Client: The target is an MmcQ/YjbR family DNA-binding protein from Nonomuraea: MGVSVEEFMAIVLRLPEVSQHESAGYVGFKVRGKGFGYLWEETETVGLKATVEEQLALVAERPEVFEVQFTAGRFGWVVVRLAGIEADELAEMVTEAWSLSAPKRLIESTL

The starting nanobody, numbered sequentially along its chain, is: QVQLVETGGGLVQAGGSLRLSCAASGSTSGLLLMGWFRQAPGKEREFVATIIWSSGTTYYADSVKGRFTISRDNGKNMVYLQMHSLKPEDTAIYYCAALVLDIGGDYSRSQYWGQGTQVTVSS

Predicted complex (target, then binder):
């Protein structure tokens, strides 16, 4: 039950062409220069790009696990508490976040 | 371990329709993407369509856009390719493919492929 920071890192870094950058207090993740995720090790939370529709649904259904990070256009970023999520669900969310920033040609060549 | 089995291939007249199915079984908890690829004799395997497993978001090769639809069944681990307006150049072996992350293991990323199903479009 729950996902460790180490497990999250293993999940996110396995996606194609993911780069990370460290700043004070967080690690950011990009694909082809576009951000899709953040990690806050101290609180064991991640921020993931999603659609506004998905953001609202997740927060409404499980506010103890998900909260709004921010919105930008059609995107709604979700804070995820790693202790409250299963690894398979997190992998799905990370993959969706990556796909929202990845260029179409990269997604088409991933298989 | 994941196994993929395609069904639904066959012979069809140009302009006709077919629906391909792919069943995934085994250790599917880390399933990230599924897709369809095809290979005609003497050609490289080419991308047809992909679906993001969690969101259902779809991507298509330009050559099939508007004619083919990839979808998944909420009943689990099935992906479909509905093909319309088929052309002789769509003749190929169609392969189902999946990208899976080894959740509960070393998180290695693995590709799995089915054996393929033949689609033949006659003029």
């Amino acid at each position: 039950m729950g996902v460790s920071v180490e497990e999250f890192m293993a999940i996110v870094l396995r996606l194609p062409e993911v780069s990370q950058h460290e700043s004070a207090g967080y690690v950011g993740f990009k694909v082809r220069g576009k951000g899709f995720g953040y990690l806050w090790e101290e609180t064991e939370t991640v921020g993931l790009k999603a659609t506004v529709e998905e953001q609202l649904a997740l927060v409404a259904e499980r506010p103890e696990v998900f909260e709004v990070q921010f919105t930008a256009g059609r995107f709604g970023w979700v804070v995820v508490r790693l202790a409250g999520i299963e690894a398979d669900e997190l992998a799905e969310m990370v993959t969706e976040a990556w796909s929202l920033s990845a260029p179409k040609r990269l997604i088409e060549s991933t298989l | 371990q994941v196994q993929l089995v395609e069904t639904g291939g066959g012979l069809v007249q140009a302009g006709g329709s077919l629906r391909l199915s792919c069943a995934a079984s085994g250790s599917t908890s880390g399933l990230l993407l599924m897709g369809w690829f095809r290979q005609a004799p003497g050609k490289e395997r080419e991308f047809v369509a992909t679906i993001i497993w969690s969101s259902g978001t779809t991507y298509y090769a330009d050559s099939v856009k508007g004619r083919f639809t990839i979808s998944r069944d909420n009943g689990k681990n099935m992906v479909y390719l509905q093909m319309h307006s088929l052309k002789p150049e769509d003749t190929a072996i169609y392969y189902c493919a999946a990208l899976v992350l080894d959740i509960g293991g070393d998180y290695s990323r693995s590709q799995y492929w089915g054996q393929g199903t033949q689609v033949t479009v006659s003029s």

Consultant: All the structures and binding effects we discuss are computed predictions rather than measurements.

Client: What does Y59L do in the binder's CDR2?

Consultant: The modelled interface deteriorates sharply. Tyr59 rests against the target's Ile107, whereas leucine touches Ile107, Lys104 and Glu108. The binder also loses its Asp62 salt bridge to target Lys104. Touching more residues may be a poor substitute for a broad aromatic face.

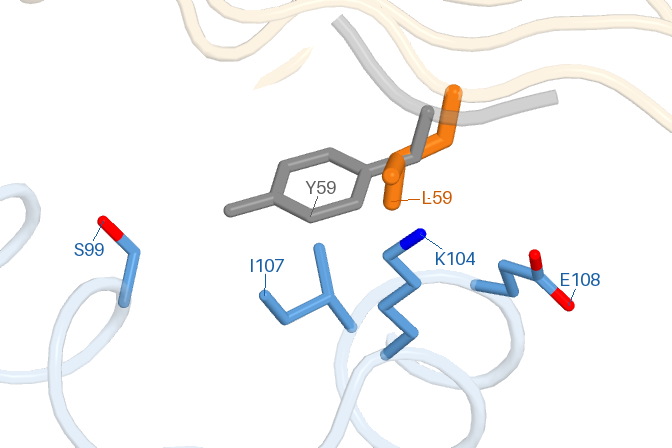
Y59L beside target Lys104, Ile107 and Glu108, with the old side chain gray, the new one orange and target residues blue. The close-ups each come from a single predicted structure, whose polar contacts are dashed; a bond that most other predictions lack is treated as absent in the text.

Client: And A98P, in CDR3?

Consultant: Predicted affinity decreases greatly. Ala98 only grazes the target's Leu111, yet with proline no reliable binding arrangement emerges. Proline restricts the backbone and removes an amide hydrogen, which could distort the base of the loop.

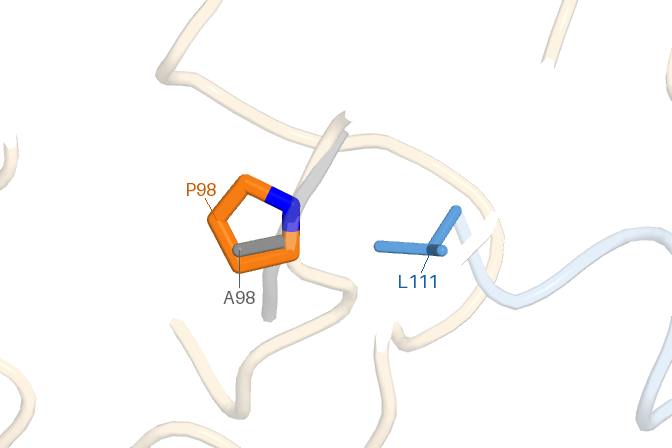
A98P near target Leu111, superimposed on the earlier design's pose.

Client: How does T58A in CDR2 fare?

Consultant: The modelled interface improves, making this variant the running best. Neither threonine nor alanine touches the target consistently, so the effect is presumably indirect. The binder's neighbouring Tyr59 now reaches target Lys104, while Asp62 gives up its salt bridge to that lysine. The bridge therefore looks dispensable.

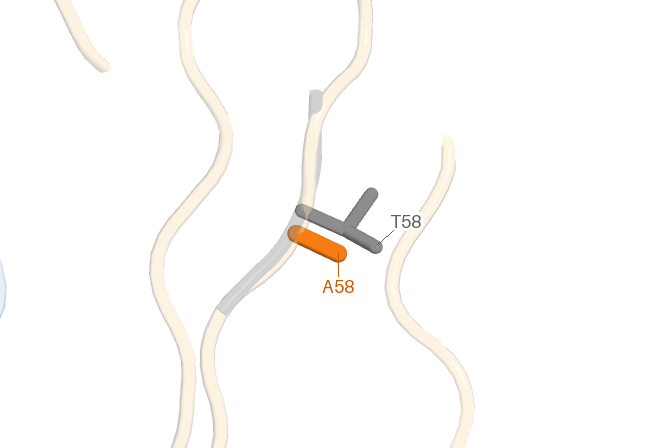
T58A, with no target residue close enough to be drawn.

Client: With Ala58 in place, what about L32F/Y107F?

Consultant: There is a large decrease in predicted affinity. Leu32 in CDR1 lies against target Thr95. Tyr107 in CDR3 nestles against the target's Glu7, Ala10 and Ile11, with a hydrogen bond to Glu7 and a backbone one to Arg14. The variant has no dependable pose. Losing the tyrosine hydroxyl or adding bulk at 32 could each be responsible.

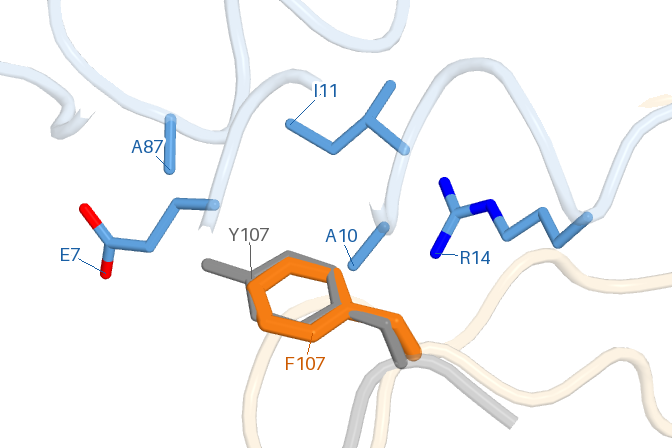
Y107F with target Glu7, Ala10, Ile11 and Arg14.

Client: What happens with I52V/S55M, both in CDR2?

Consultant: The modelled interface deteriorates badly. Shortening Ile52 to valine exchanges a contact with target Ser99 for one with Glu96. Methionine keeps Ser55's contact with Glu96 and extends to target Glu54, while binder Tyr59 loses Lys104. A greasy chain may suit these acidic neighbours poorly, but the two replacements cannot be separated.

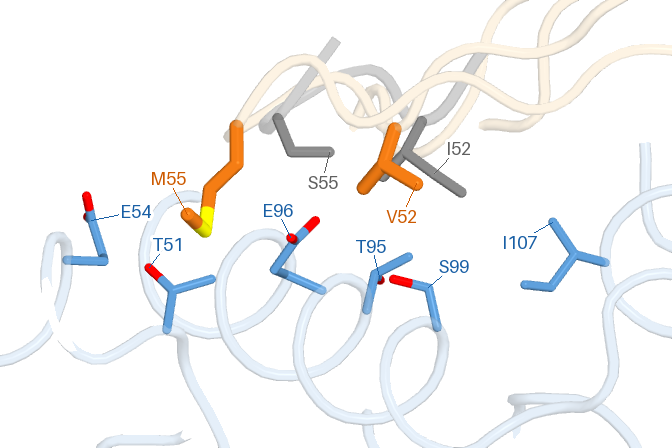
I52V/S55M near target Glu54, Glu96 and Ser99.

Client: What about Y59W/Y107I?

Consultant: Predicted affinity decreases steeply. The binder's Tyr59 lies across target Lys104 and Ile107, and tryptophan may be too large there. Isoleucine at binder position 107 has neither a ring nor a hydroxyl to offer target Glu7. With both changed, the nanobody cannot be placed reliably, so neither can be singled out.

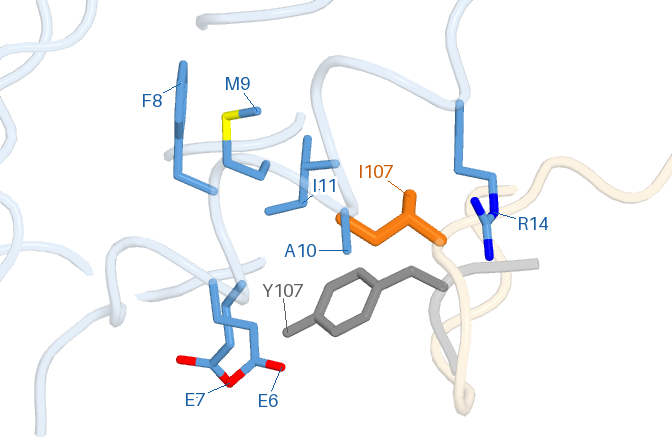
Y107I near target Glu7, Ala10, Ile11 and Arg14, superimposed on the earlier design's pose.

Client: How does S29F in CDR1 turn out?

Consultant: The modelled interface deteriorates substantially. Ser29 just brushes target Asp88, while phenylalanine presses against it, and binder Arg109 stops leaning on target Arg14. A large nonpolar ring is probably a poor partner for a carboxylate.

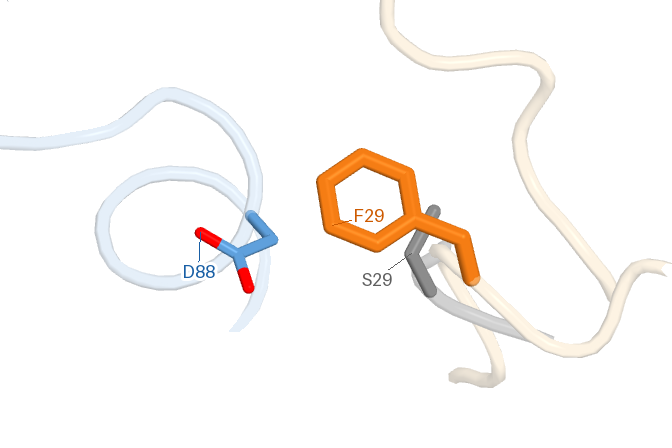
S29F beside target Asp88.

Client: And S108Y, in CDR3?

Consultant: Predicted affinity decreases by a wide margin. Tyrosine turns serine's glancing touch on target Arg14 into a fuller contact. Aromatic rings often pair well with arginine, so the contacts do not explain this result.

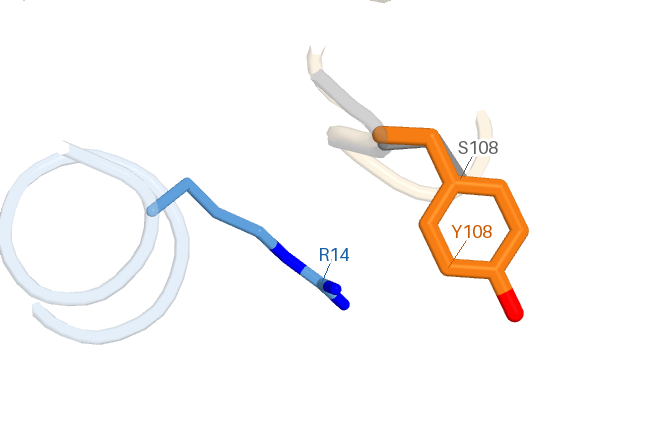
S108Y beside target Arg14.

Client: What comes of L33P/T50K?

Consultant: The modelled interface deteriorates. In CDR1, proline trades Leu33's contact with target Thr110 for Thr95 and Leu111. In CDR2, Thr50 hardly reaches the target, whereas lysine lies along Ile107 and Leu111 and hydrogen-bonds to the backbone of Ile107 and Thr110. However, binder Ile52, Tyr59 and Leu101 lose target Ser99, Lys104 and Ile11, respectively. The new bonds may come at the expense of fit elsewhere.

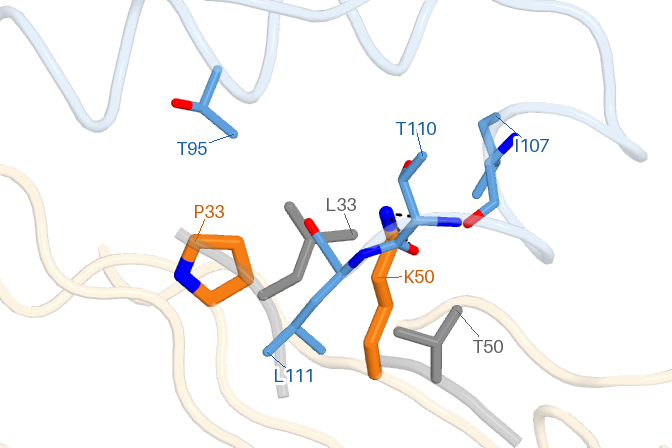
L33P/T50K with target Thr95, Ile107, Thr110 and Leu111.

Client: What does Y107T do alone?

Consultant: Predicted affinity decreases drastically, and no trustworthy pose remains. Threonine has a hydroxyl, but is probably too short to reach target Glu7 or cover Ala10 and Ile11 as tyrosine does. This single replacement shows how heavily the modelled complex depends on binder Tyr107.

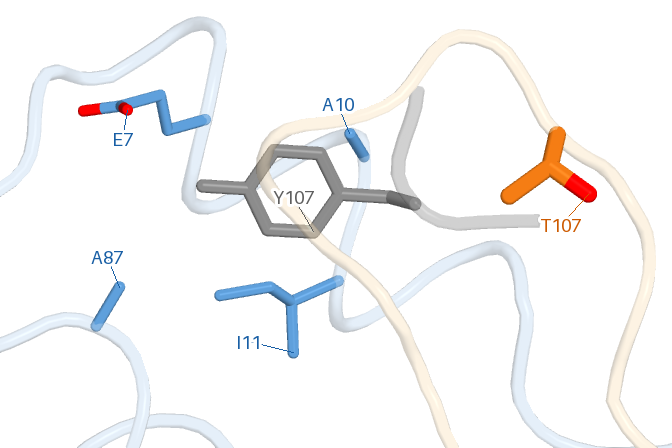
Y107T near target Glu7, Ala10 and Ile11, superimposed on the earlier design's pose.

Client: What about S108L?

Consultant: The modelled interface deteriorates markedly. Leucine, like serine, only skims target Arg14, and binder Asp106 loses its backbone hydrogen bond to that arginine. Since tyrosine also fares poorly at 108, this part of CDR3 may need a small or flexible residue.

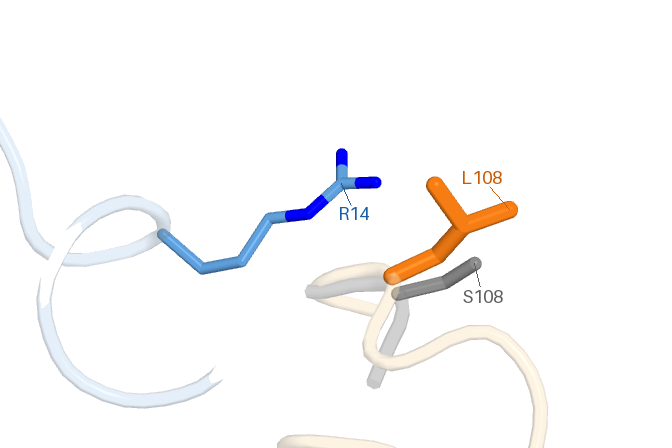
S108L beside target Arg14.

Client: How does L33F/S55N compare?

Consultant: Predicted affinity increases, and this becomes the running best. Phenylalanine keeps Leu33's contact with target Thr110 and adds Thr95, while asparagine stays against Glu96 as serine did. Binder Leu32 gains target Ala91, though Ile52 loses Ser99. The ring plausibly fills the space between the two threonines, and asparagine suits an acidic neighbour, but the credit belongs to the pair.

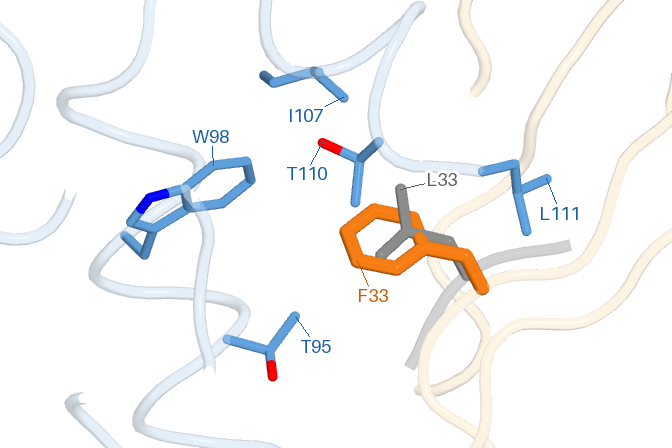
L33F among target Thr95, Trp98, Ile107, Thr110 and Leu111.

Client: Carrying those forward, what does L101F do in CDR3?

Consultant: It causes a large decrease in predicted affinity. Leu101 sits against the target's Ile11 and Arg14, and phenylalanine retains both while also reaching Leu15. The contacts show no obvious loss, although a rigid ring may fit this spot less comfortably than leucine.

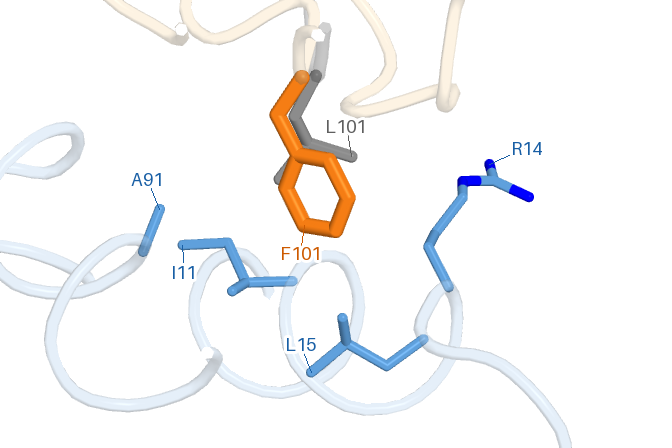
L101F with target Ile11, Arg14 and Leu15.

Client: And L31I/Y107G?

Consultant: The modelled interface deteriorates severely, leaving the binder's position uncertain. Leu31 in CDR1 has no consistent target contact. Glycine removes the whole side chain that Tyr107 sets against target Glu7, Ala10 and Ile11. Given Y107T, that is the likelier cause, though the effect of Ile31 is unknown.

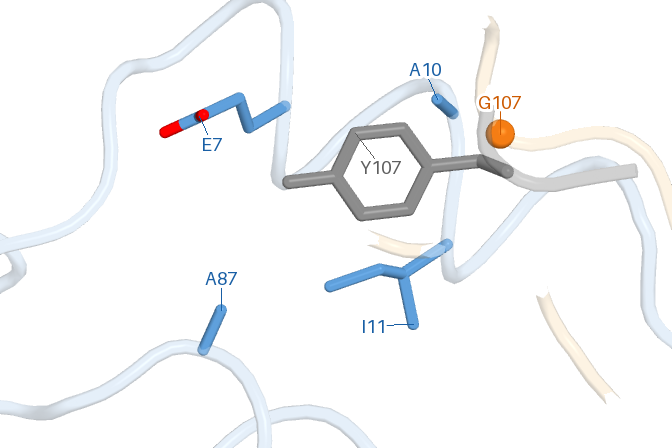
Y107G near target Glu7, Ala10 and Ile11.

Client: What is the result of F33M/N55S?

Consultant: Predicted affinity decreases. Methionine keeps target Thr110 and picks up Ile107 and Leu111, but gives up Phe33's contact with Thr95. Serine meets target Glu96 more faintly than asparagine, and binder Ser54 loses its hydrogen bond to Glu96, although Ile52 regains Ser99. A looser hold on the helix carrying Thr95 and Glu96 may be the cost.

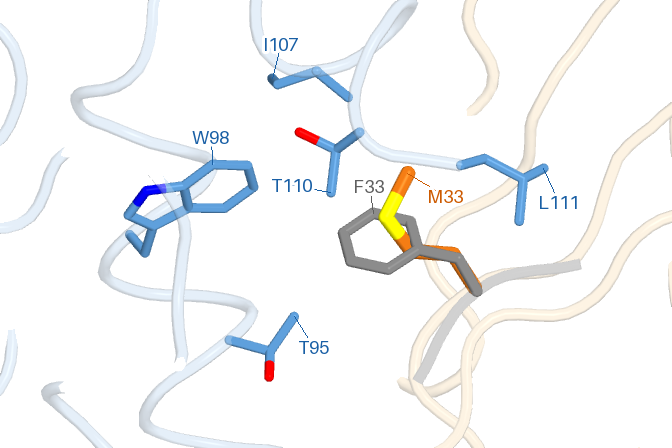
F33M among target Thr95, Ile107, Thr110 and Leu111.

Client: What about F33N/Y107D?

Consultant: The modelled interface deteriorates greatly, with no credible pose. Asparagine removes the ring that meets target Thr95 and Thr110. Aspartate removes Tyr107's ring and would bring a negative charge near target Glu7. Either replacement could do harm.

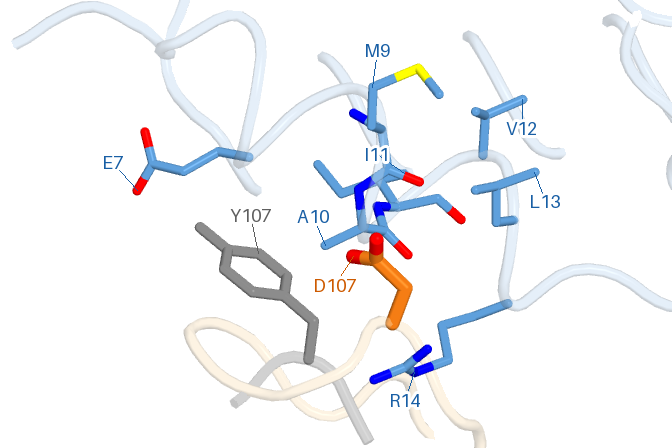
Y107D near target Glu7, Ala10, Ile11 and Arg14, superimposed on the earlier design's pose.

Client: How does Y59N/R109L fare?

Consultant: Predicted affinity decreases sharply, and the binding arrangement is unresolved. Asparagine offers far less surface than Tyr59 to target Lys104 and Ile107. In CDR3, Arg109 touches target Pro16 and hydrogen-bonds to the backbone of Arg14, a bond leucine's side chain cannot make. Their separate contributions are unknown.

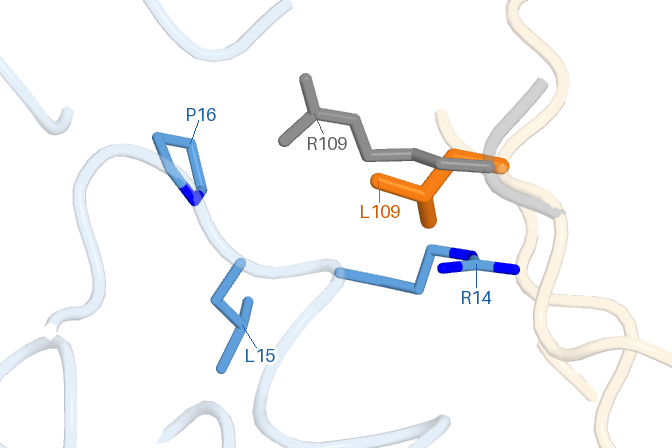
R109L near target Arg14, Leu15 and Pro16, superimposed on the earlier design's pose.

Client: And S29T/A97V?

Consultant: The modelled interface improves, so both replacements join the running best. Threonine in CDR1 makes a fuller contact with target Asp88 than serine, while remaining small and polar, unlike the phenylalanine tried there. At the base of CDR3, valine meets target Leu111 as alanine did, but has more nonpolar surface. Modest enlargement may help at either site or both.

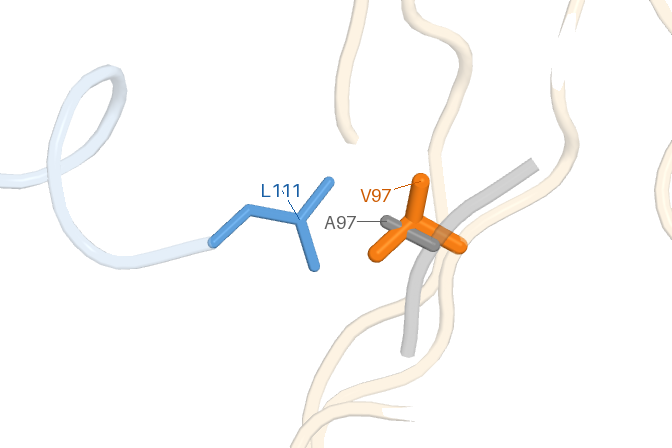
A97V beside target Leu111.

Client: On that background, what does S54N do in CDR2?

Consultant: There is a steep decrease in predicted affinity. Asparagine preserves serine's contact with target Glu92 and its hydrogen bond to Glu96, while binder Leu32 loses target Ala91. The larger side chain might shift the neighbouring loops, but the contacts hardly explain so large an effect.

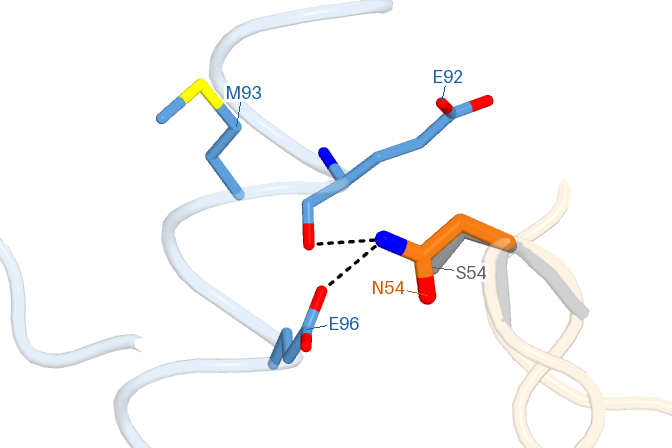
S54N with target Glu92, Met93 and Glu96.

Client: Which design is best overall?

Consultant: The one carrying S29T/L33F/S55N/T58A/A97V. Its predicted affinity is far higher than the starting nanobody's, and its interface is modelled with confidence.

Its sequence is: QVQLVETGGGLVQAGGSLRLSCAASGSTTGLLFMGWFRQAPGKEREFVATIIWSNGTAYYADSVKGRFTISRDNGKNMVYLQMHSLKPEDTAIYYCVALVLDIGGDYSRSQYWGQGTQVTVSS

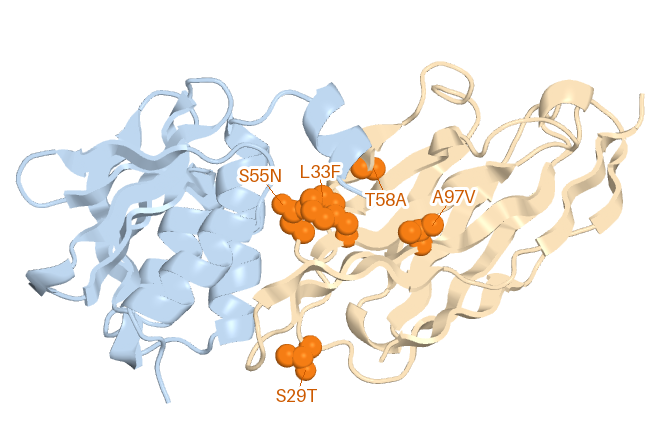
The final complex, with the target pale blue, the binder pale orange and the side chains that differ from the start as orange spheres.

Client: What does this target want from a binder?

Consultant: Around the target's Glu7, Ala10, Ile11 and Arg14, the predictions favor tyrosine at binder position 107, supplying both a ring and a hydrogen bond. Every variant replacing it loses a reliable pose, though only threonine is tested alone. Nearby, they favor leucine at 101 and small serine at 108, with binder Asp106 and Arg109 hydrogen-bonded to target Arg14.

Along the target's acidic stretch, small polar side chains are favored: binder Thr29 at Asp88, Ser54 at Glu92 and Glu96, and Asn55 at Glu96. The remaining surface takes aromatic and nonpolar groups: binder Phe33 at Thr95 and Thr110, Tyr59 at Lys104 and Ile107, and Val97 with framework Phe37 at Leu111. Support for Thr29, Phe33, Asn55 and Val97 comes from paired replacements. Ala58 is favored without any steady contact of its own.

The predictions argue against bulky residues at binder positions 29 and 108, phenylalanine at 101, asparagine at 54, leucine at 59 and proline at 98. They favor preserving the fit around Tyr107 and making modest adjustments elsewhere, since additional contacts often come with lower predicted affinity.